The starting design is an 85-residue helical minibinder aimed at an HhH-GPD domain-containing protein. The calculation cannot place it on the target with any certainty, so none of its residues has contacts we can trust.

Target: MSANKKITASDLGLHLTLAQPSEASSEYFKWFLACLLFGKPVQQEVAKRAYFELIHDNITSPEAVLDAGWDKLVEMLDRGHYVRHDFSTATKLLDVSTGIKEEYGSFGQLVEGAGSREELEKRLQSFRGVGPKTVEIFLRDMEPVLGI

Starting design: SLKELRKKLTPADQAVFDKKQAPVQAELKKLYQPVMDLEDAIDEIPDVGSPRFLRLEALADAHKQAFHAVRDPEYAKLEAWQRAQ

Structure prediction before any mutation:
């Protein structure tokens, strides 16, 4: 079994192409959240558990991340046994969420307002700690949604 | 979490809780910065288990221990105060 088998949005129960306009920003952000967790060298099941801990607590938007705060984010990551990178990931989630809210208003606007794959990559990578690997995983499932 | 406990307080008690929290959160922010920096450095090491990887991991763990040595007793005090209201 290849160690590089890629997790997909559908593996997490996300249906990005079927999302209604009123839920698109949240569905896209959930996938982005997952990609941030899977962008670290951790076991796939650890990242998956951490993702679902966040989702079960309705941490599904930049606003929800900011409302949760650093301590709760660390607690949720730790419940998923995402313990090696819990501090830096919690901080990254807050910083990225602040940037999304302040610069674009919503994650949906960040994504849909980009106009090209290259601009979307640039926007996403502008946030500290969002590297090429995270963006590669994210765009693989977003390309059919955006027609890019 | 402290955020969930805060929600159970009156607005006046929330203001007191926030004032009690402020110096704790400032100290904790200072304490976790080395952990962030070390975790970023560890992520750049390709050879998991190398001597450098293991040394940085141990340093990160030591800083996490220092963080918890402050956070745990300070959070316990804040939680006890909240319950007494």
């Amino acid at each position: 079994m290849s160690a590089n088998k890629k997790i997909t949005a559908s593996d997490l129960g996300l249906h990005l192409t079927l999302a209604q306009p009123s839920e698109a920003s949240s569905e896209y952000f959930k996938w982005f959240l997952a990609c941030l967790l899977f962008g670290k060298p951790v076991q796939q099941e650890v990242a998956k558990r951490a993702y679902f801990e966040l989702i079960h607590d309705n941490i599904t938007s930049p606003e929800a991340v900011l409302d949760a705060g650093w301590d709760k984010l660390v607690e949720m990551l730790d419940r998923g046994h995402y313990v090696r990178h819990d501090f830096s990931t919690a901080t990254k989630l807050l910083d990225v969420s602040t940037g999304i809210k302040e610069e674009y208003g919503s994650f949906g606007q960040l994504v849909e307002g980009a106009g090209s794959r290259e601009e979307l990559e640039k926007r996403l990578q502008s946030f500290r700690g969002v590297g090429p690997k995270t963006v590669e995983i994210f765009l693989r499932d977003m390309e059919p949604v955006l027609g890019i | 979490s402290l955020k969930e406990l805060r929600k159970k307080l009156t607005p006046a008690d929330q203001a007191v809780f926030d004032k009690k929290q402020a110096p704790v959160q400032a100290e904790l922010k200072k304490l976790y910065q080395p952990v962030m920096d070390l975790e970023d450095a560890i992520d750049e090491i390709p050879d998991v288990g190398s001597p450098r990887f293991l040394r940085l991991e141990a340093l990160a763990d030591a800083h996490k221990q220092a963080f918890h040595a402050v956070r745990d007793p300070e959070y316990a005090k804040l939680e006890a105060w909240q319950r007494a209201q």

Every structure and outcome here is a computed prediction, untested by experiment. Each candidate carries one or more replacements in the binder and is compared with the incumbent, the best design so far.

## Candidate 1: position 57

Q: E57 lies in the binder's third helix. What happens when E57->D shortens it but keeps its charge?

A: The calculation is indifferent, and the start remains the incumbent. The binder still has no reliable placement.

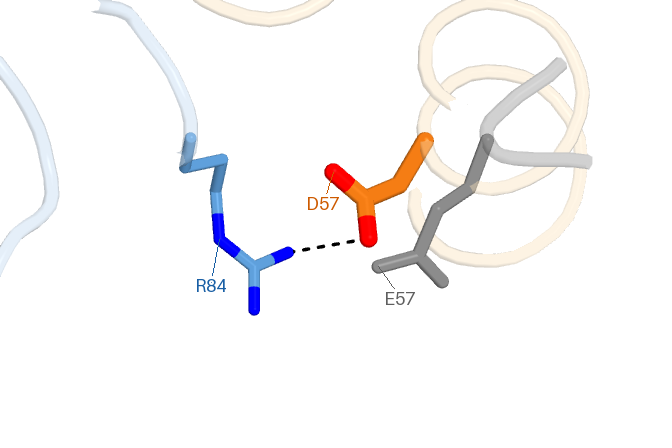
E57->D near target R84, with the old side chain in gray, the new one in orange and target residues in blue. Dashes in these pictures mark polar contacts in a single prediction; the discussion ignores those that don't recur across predictions.

## Candidate 2: a ring at 57

Q: What about E57->Y, which trades the acid for an aromatic ring?

A: Predicted binding is about the same, so E57 stays. The tyrosine rests against target R84, as rings often do with arginine, but the contact brings no evident advantage.

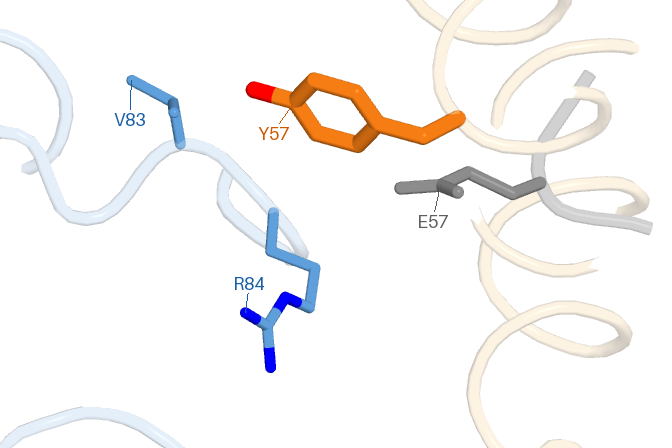
E57->Y beside target V83 and R84.

## Candidate 3: positions 35 and 40

Q: In the binder's second helix, V35->L + D40->A enlarges a hydrophobic side chain and removes an acid. How does the pair fare?

A: It is expected to hurt and is dropped. With no dependable contacts before or after, we cannot say why, or which replacement is responsible.

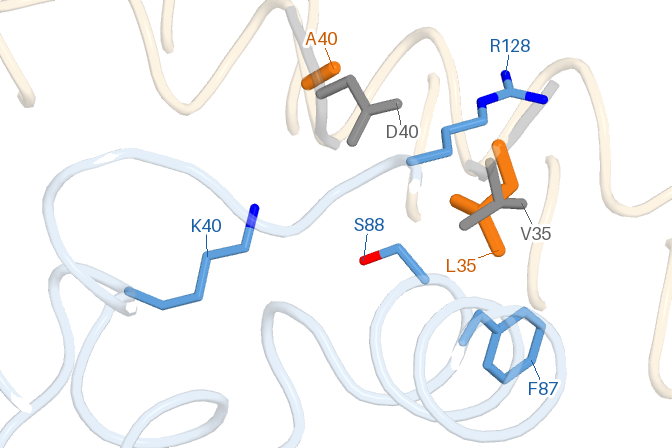
V35->L + D40->A with target K40, F87, S88 and R128.

## Candidate 4: positions 43 and 67

Q: D43->Q + F67->D takes a charge off the second helix and puts one in place of a ring on the third. Which way does this go?

A: The calculation disfavors it, and the incumbent stands. Placement remains uncertain, and this pair alone cannot separate the two effects.

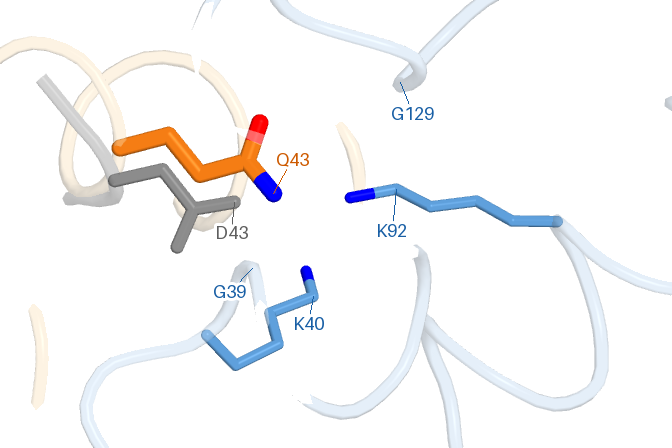
D43->Q with target G39, K40, K92 and G129, the old binder superimposed on the new pose.

## Candidate 5: positions 43 and 53

Q: D43->L + F53->W adds hydrophobic bulk to the second and third helices. Does that matter?

A: Predicted binding hardly moves, and neither replacement is kept. The extra nonpolar surface does not settle the binder on a site.

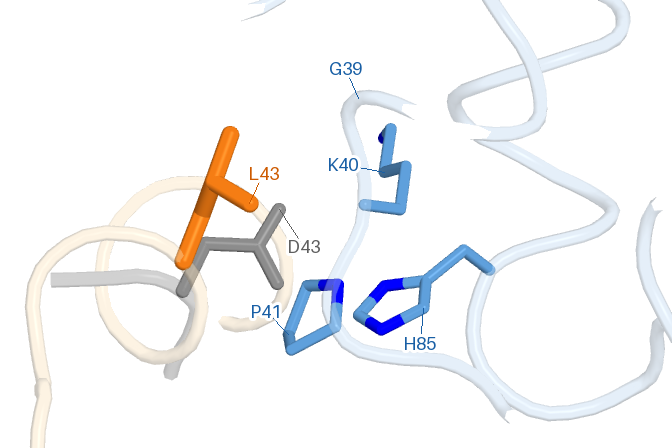
D43->L near target G39, K40, P41 and H85.

## Candidate 6: position 67

Q: What does F67->D, in the third helix, do by itself?

A: It is predicted to weaken binding, so F67 stays. This replacement could account for the loss in candidate 4. Either the missing ring or the added charge may be the cause, and there are no reliable contacts to decide between them.

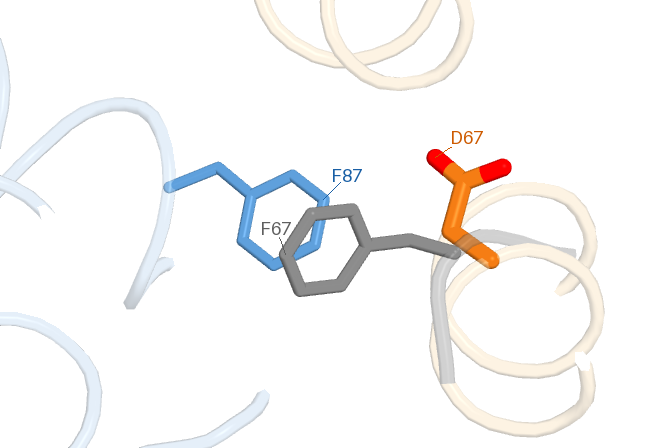
F67->D near target F87, the old binder superimposed on the new pose.

## Candidate 7: position 4

Q: E4->D shortens an acid early in the binder's first helix. What would you expect?

A: The computed result is essentially a tie, and the incumbent is unchanged. D4 finds no consistent partner on the target, which probably explains the lack of effect.

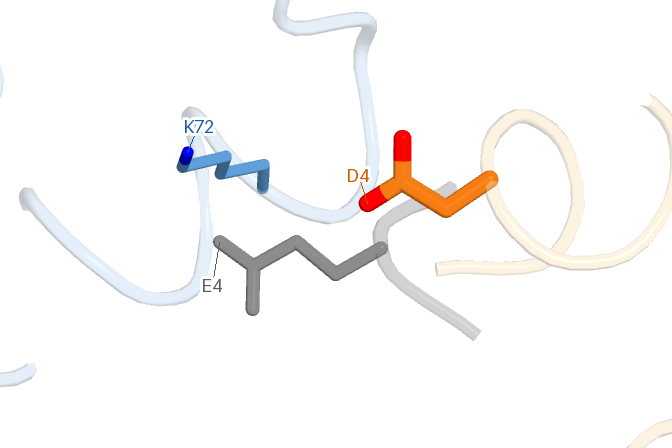
E4->D with target K72.

## Candidate 8: position 39

Q: E39 is an acid in the binder's second helix. How does the branched, nonpolar replacement E39->I compare?

A: It is neither favored nor disfavored, and is not kept. The isoleucine lies against target R84, apparently to little benefit.

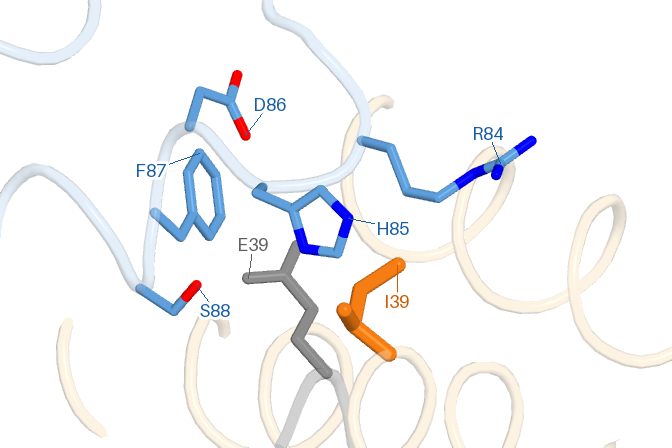
E39->I beside target R84, H85, D86, F87 and S88.

## Candidate 9: an amide at 43

Q: What does D43->Q, the second-helix half of candidate 4, do alone?

A: No real change is predicted, and the start is still the incumbent. Placement stays unresolved. Together with candidate 6, this points to F67->D as the harmful member of that pair.

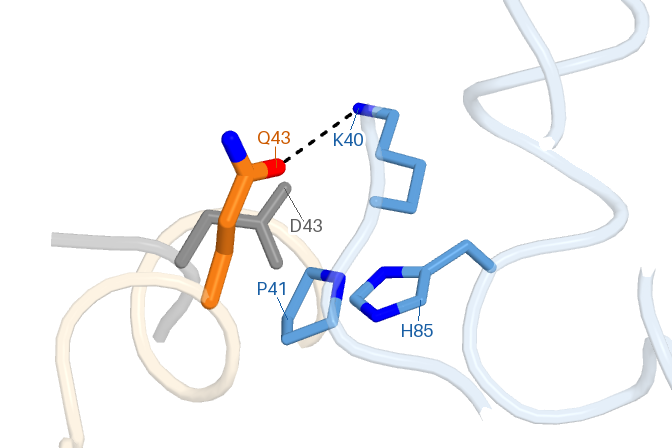
D43->Q near target K40, P41 and H85.

## Candidate 10: an amide at 39

Q: E39->Q turns a second-helix acid into an amide of nearly the same shape. What follows?

A: It is predicted to strengthen binding greatly, and this candidate becomes the incumbent. The binder now has a defined position, with Q39 at a target loop and the start of the following helix. Q39 hydrogen-bonds to the backbone of target V83, R84, D86, F87 and S88 and to the D86 side chain, while nestling against R84, H85 and F87.

An amide both donates and accepts hydrogen bonds, whereas charged glutamate only accepts. Glutamate therefore probably cannot satisfy the backbone carbonyls here, and may also be repelled by target D86. Isoleucine removes the charge but supplies no side-chain hydrogen bonds, which fits its lack of effect.

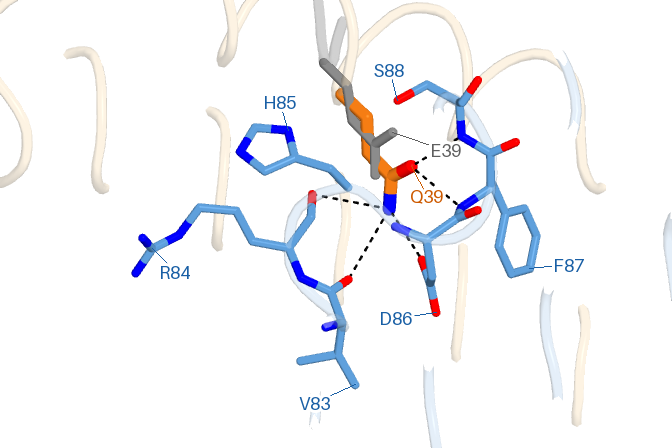
E39->Q with target V83 through S88.

## Candidate 11: serine at 39

Q: Binder Q39 hydrogen-bonds along the target stretch from V83 to S88. What does Q39->S, polar but shorter, do?

A: The calculation strongly disfavors it, so Q39 stays. The binder loses its defined position, presumably because one short hydroxyl cannot span the groups that the amide reaches.

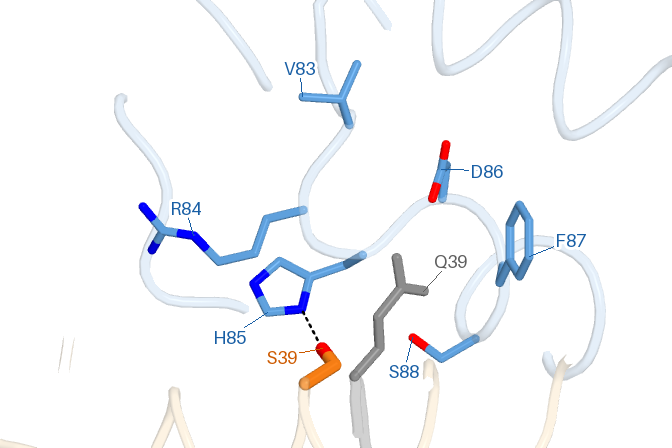
Q39->S with target V83 through S88.

## Candidate 12: positions 39 and 64

Q: Binder K64, in the third helix, meets the same stretch as Q39, with a hydrogen bond to the target's V83 backbone, a salt bridge to D86 and contact with F87. How does Q39->M + K64->R fare, keeping length at one position and charge at the other?

A: It is expected to hurt badly and is discarded. Placement becomes uncertain again. Methionine's lack of an amide is a likely cause, though the arginine may contribute.

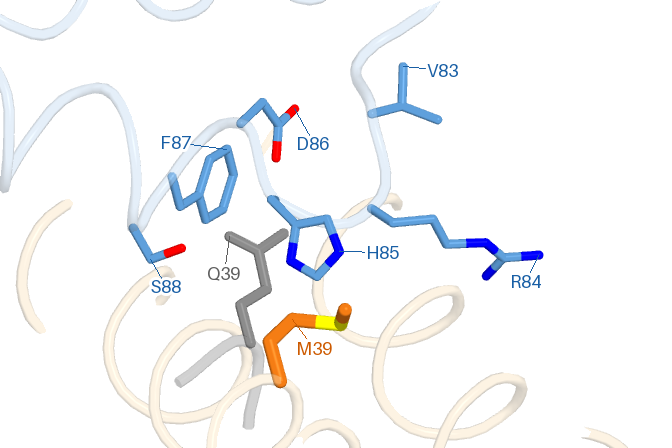
Q39->M with target V83 through S88.

## Candidate 13: alanine at 43

Q: Binder D43 lies against K40 in a target loop and forms a salt bridge with it. What happens when D43->A leaves only a methyl group?

A: The calculation favors it by a wide margin, making it the new incumbent. A43 only grazes target K40, P41 and H85, while binder D40 gains a hydrogen bond to target S88.

Exposed salt bridges often contribute little, and a small side chain may let the helix seat more snugly. The larger glutamine and leucine show no such gain, but those candidates lack Q39, and leucine comes with a second replacement, so they are no clean test of size.

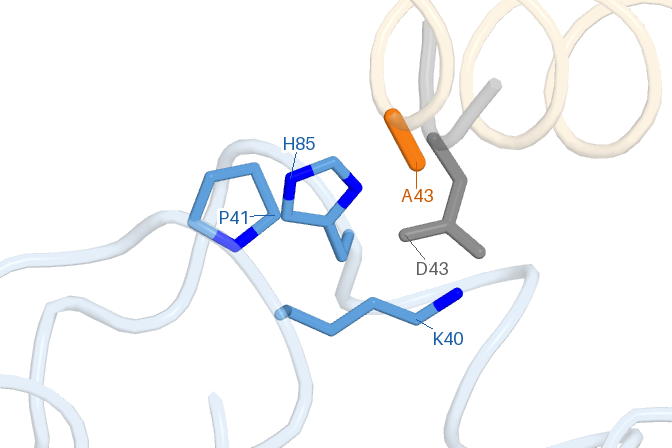
D43->A near target K40, P41 and H85.

## Candidate 14: positions 32 and 68

Q: In the binder's second helix, Y32 leans on target W70 and F87, while H68 in the third has no regular partner. What comes of Y32->I + H68->Y?

A: The pair is expected to help, and both replacements join the incumbent. I32 retains contact with target W70 and F87, and Y68 now meets F87 as well. Fuller covering of this aromatic patch is a plausible reason, although neither replacement can be credited alone.

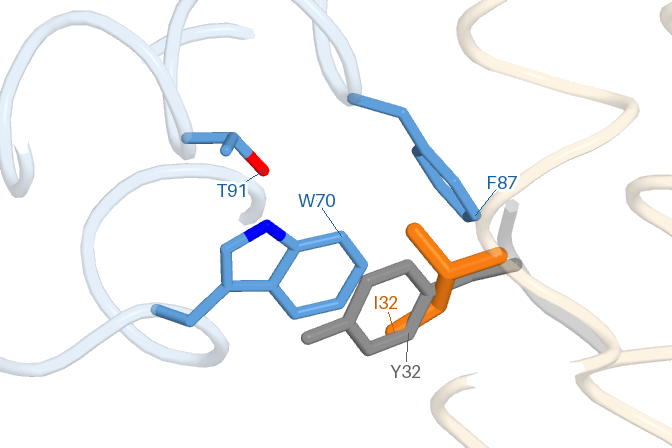
Y32->I beside target W70, F87 and T91.

## Candidate 15: serine at 39 in a new setting

Q: Binder Q39 now hydrogen-bonds to target D86 and the backbone of R84, F87 and S88, bonds to H85 through its own backbone, and touches R84, H85 and F87. How does Q39->S do in this incumbent?

A: Weaker binding is predicted, and Q39 is retained. Serine hydrogen-bonds to the target's R84 backbone and to H85, but the rest of the network disappears, as does the bond from binder D40 to target S88. The loss is smaller than in candidate 11, perhaps because the intervening replacements help hold the binder in place.

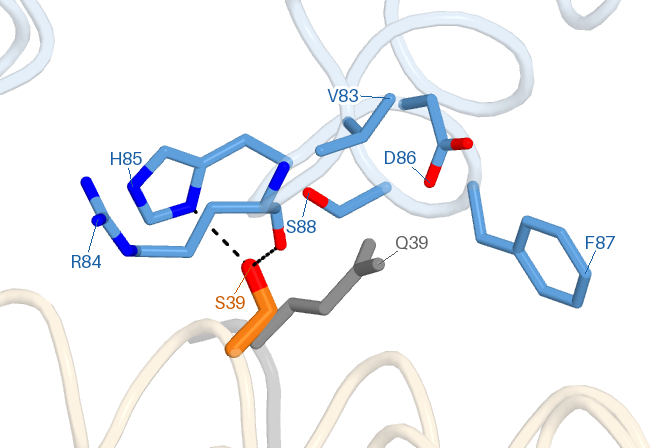
Q39->S beside the target stretch from V83 to S88.

## Candidate 16: alanine at 67

Q: Binder F67 sits against target W70 and F87. What is the effect of removing its ring with F67->A?

A: Predicted binding is little changed, and the incumbent keeps F67. A67 makes no lasting contact, and binder R71 loses its salt bridge to target D71. Binder K3 exchanges a hydrogen bond to the target's D67 backbone for contact with target A68.

These contacts do not explain the tie. The ring seems dispensable here, so the penalty for F67->D may come from its charge, though that comparison involves a different incumbent.

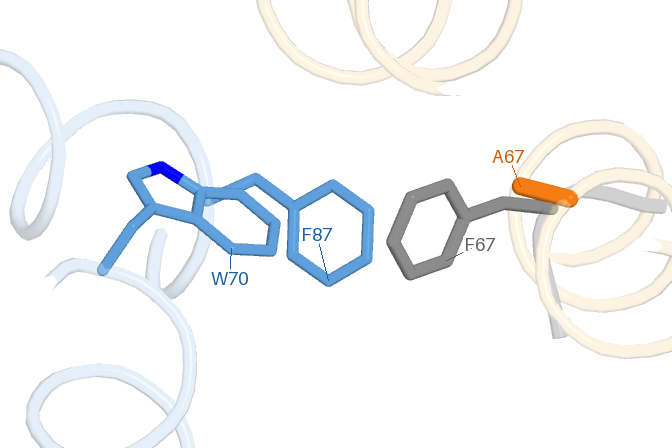
F67->A beside target W70 and F87.

## Candidate 17: threonine at 39

Q: Binder Q39 holds its network from target R84 to S88. What about Q39->T, which offers a hydroxyl and a methyl group?

A: A large loss of binding is predicted, and the incumbent stands. T39 merely brushes target R84, H85 and S88. Binder D40 loses its bond to target S88, and binder I42 its contact with target R84. Like serine, threonine is probably too short, and its branch may further hinder the fit.

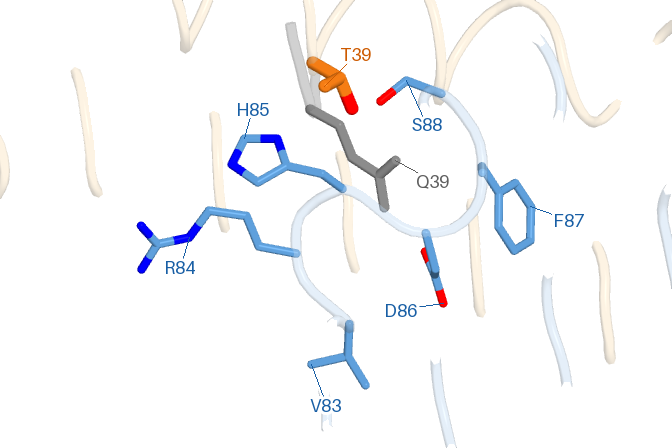
Q39->T with target V83 through S88.

## Candidate 18: position 53

Q: F53, in the binder's third helix, rests on target R84. What does adding a hydroxyl through F53->Y do?

A: The calculation finds the two about equal, so F53 stays. Y53 hydrogen-bonds to target R84, but binder Q39 loses its bonds to the target's R84 backbone and H85, and binder I42 no longer touches R84. The gain and losses may cancel.

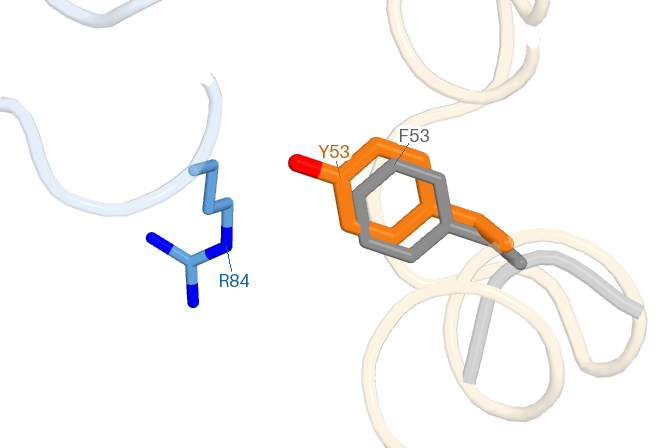
F53->Y beside target R84.

## What the target wants

The best design in the series is candidate 14, which differs from the start by Y32->I + E39->Q + D43->A + H68->Y. It is predicted to bind far better than the start, and its interface is modelled with confidence.

Final design: SLKELRKKLTPADQAVFDKKQAPVQAELKKLIQPVMDLQDAIAEIPDVGSPRFLRLEALADAHKQAFYAVRDPEYAKLEAWQRAQ

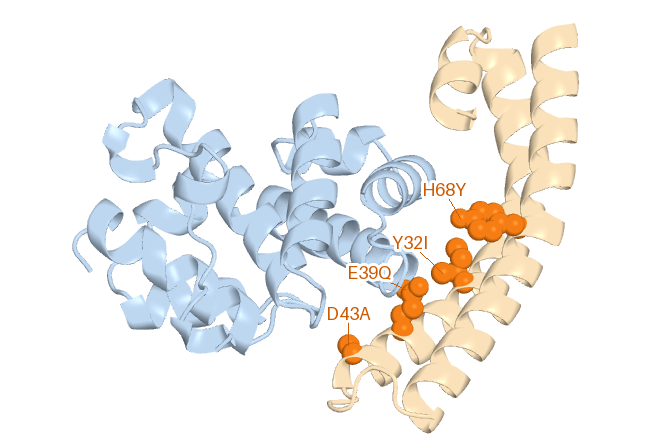
The whole final complex, with the target in pale blue, the binder in pale orange and the side chains that differ from the start as orange spheres.

Above all, the predictions favor glutamine at binder position 39, a long, neutral amide that can hydrogen-bond along target R84 to S88. They also favor a small alanine at 43, accompanied by a hydrogen bond from binder D40 to target S88.

Around target F87, the favored design offers hydrophobic and aromatic side chains: binder I32 and Y68, supported only as a pair, along with V35, M36 and the apparently dispensable F67. Binder I42, F53 and E57 meet target R84, the last through a salt bridge. Binder K64 pairs with target D86, binder R71 and Y75 engage target D71, and binder K3 reaches the backbone of target L66 and D67. Most of these supporting contacts are not tested individually.

The predictions argue against acidic, short or nonpolar substitutes for Q39, and against aspartate at 43 or, at least in the starting design, at 67. They also give no reason to value a contact for its own sake: a new hydrogen bond at 53 brings no computed gain, while the replacement that gives up a salt bridge at 43 brings a large one.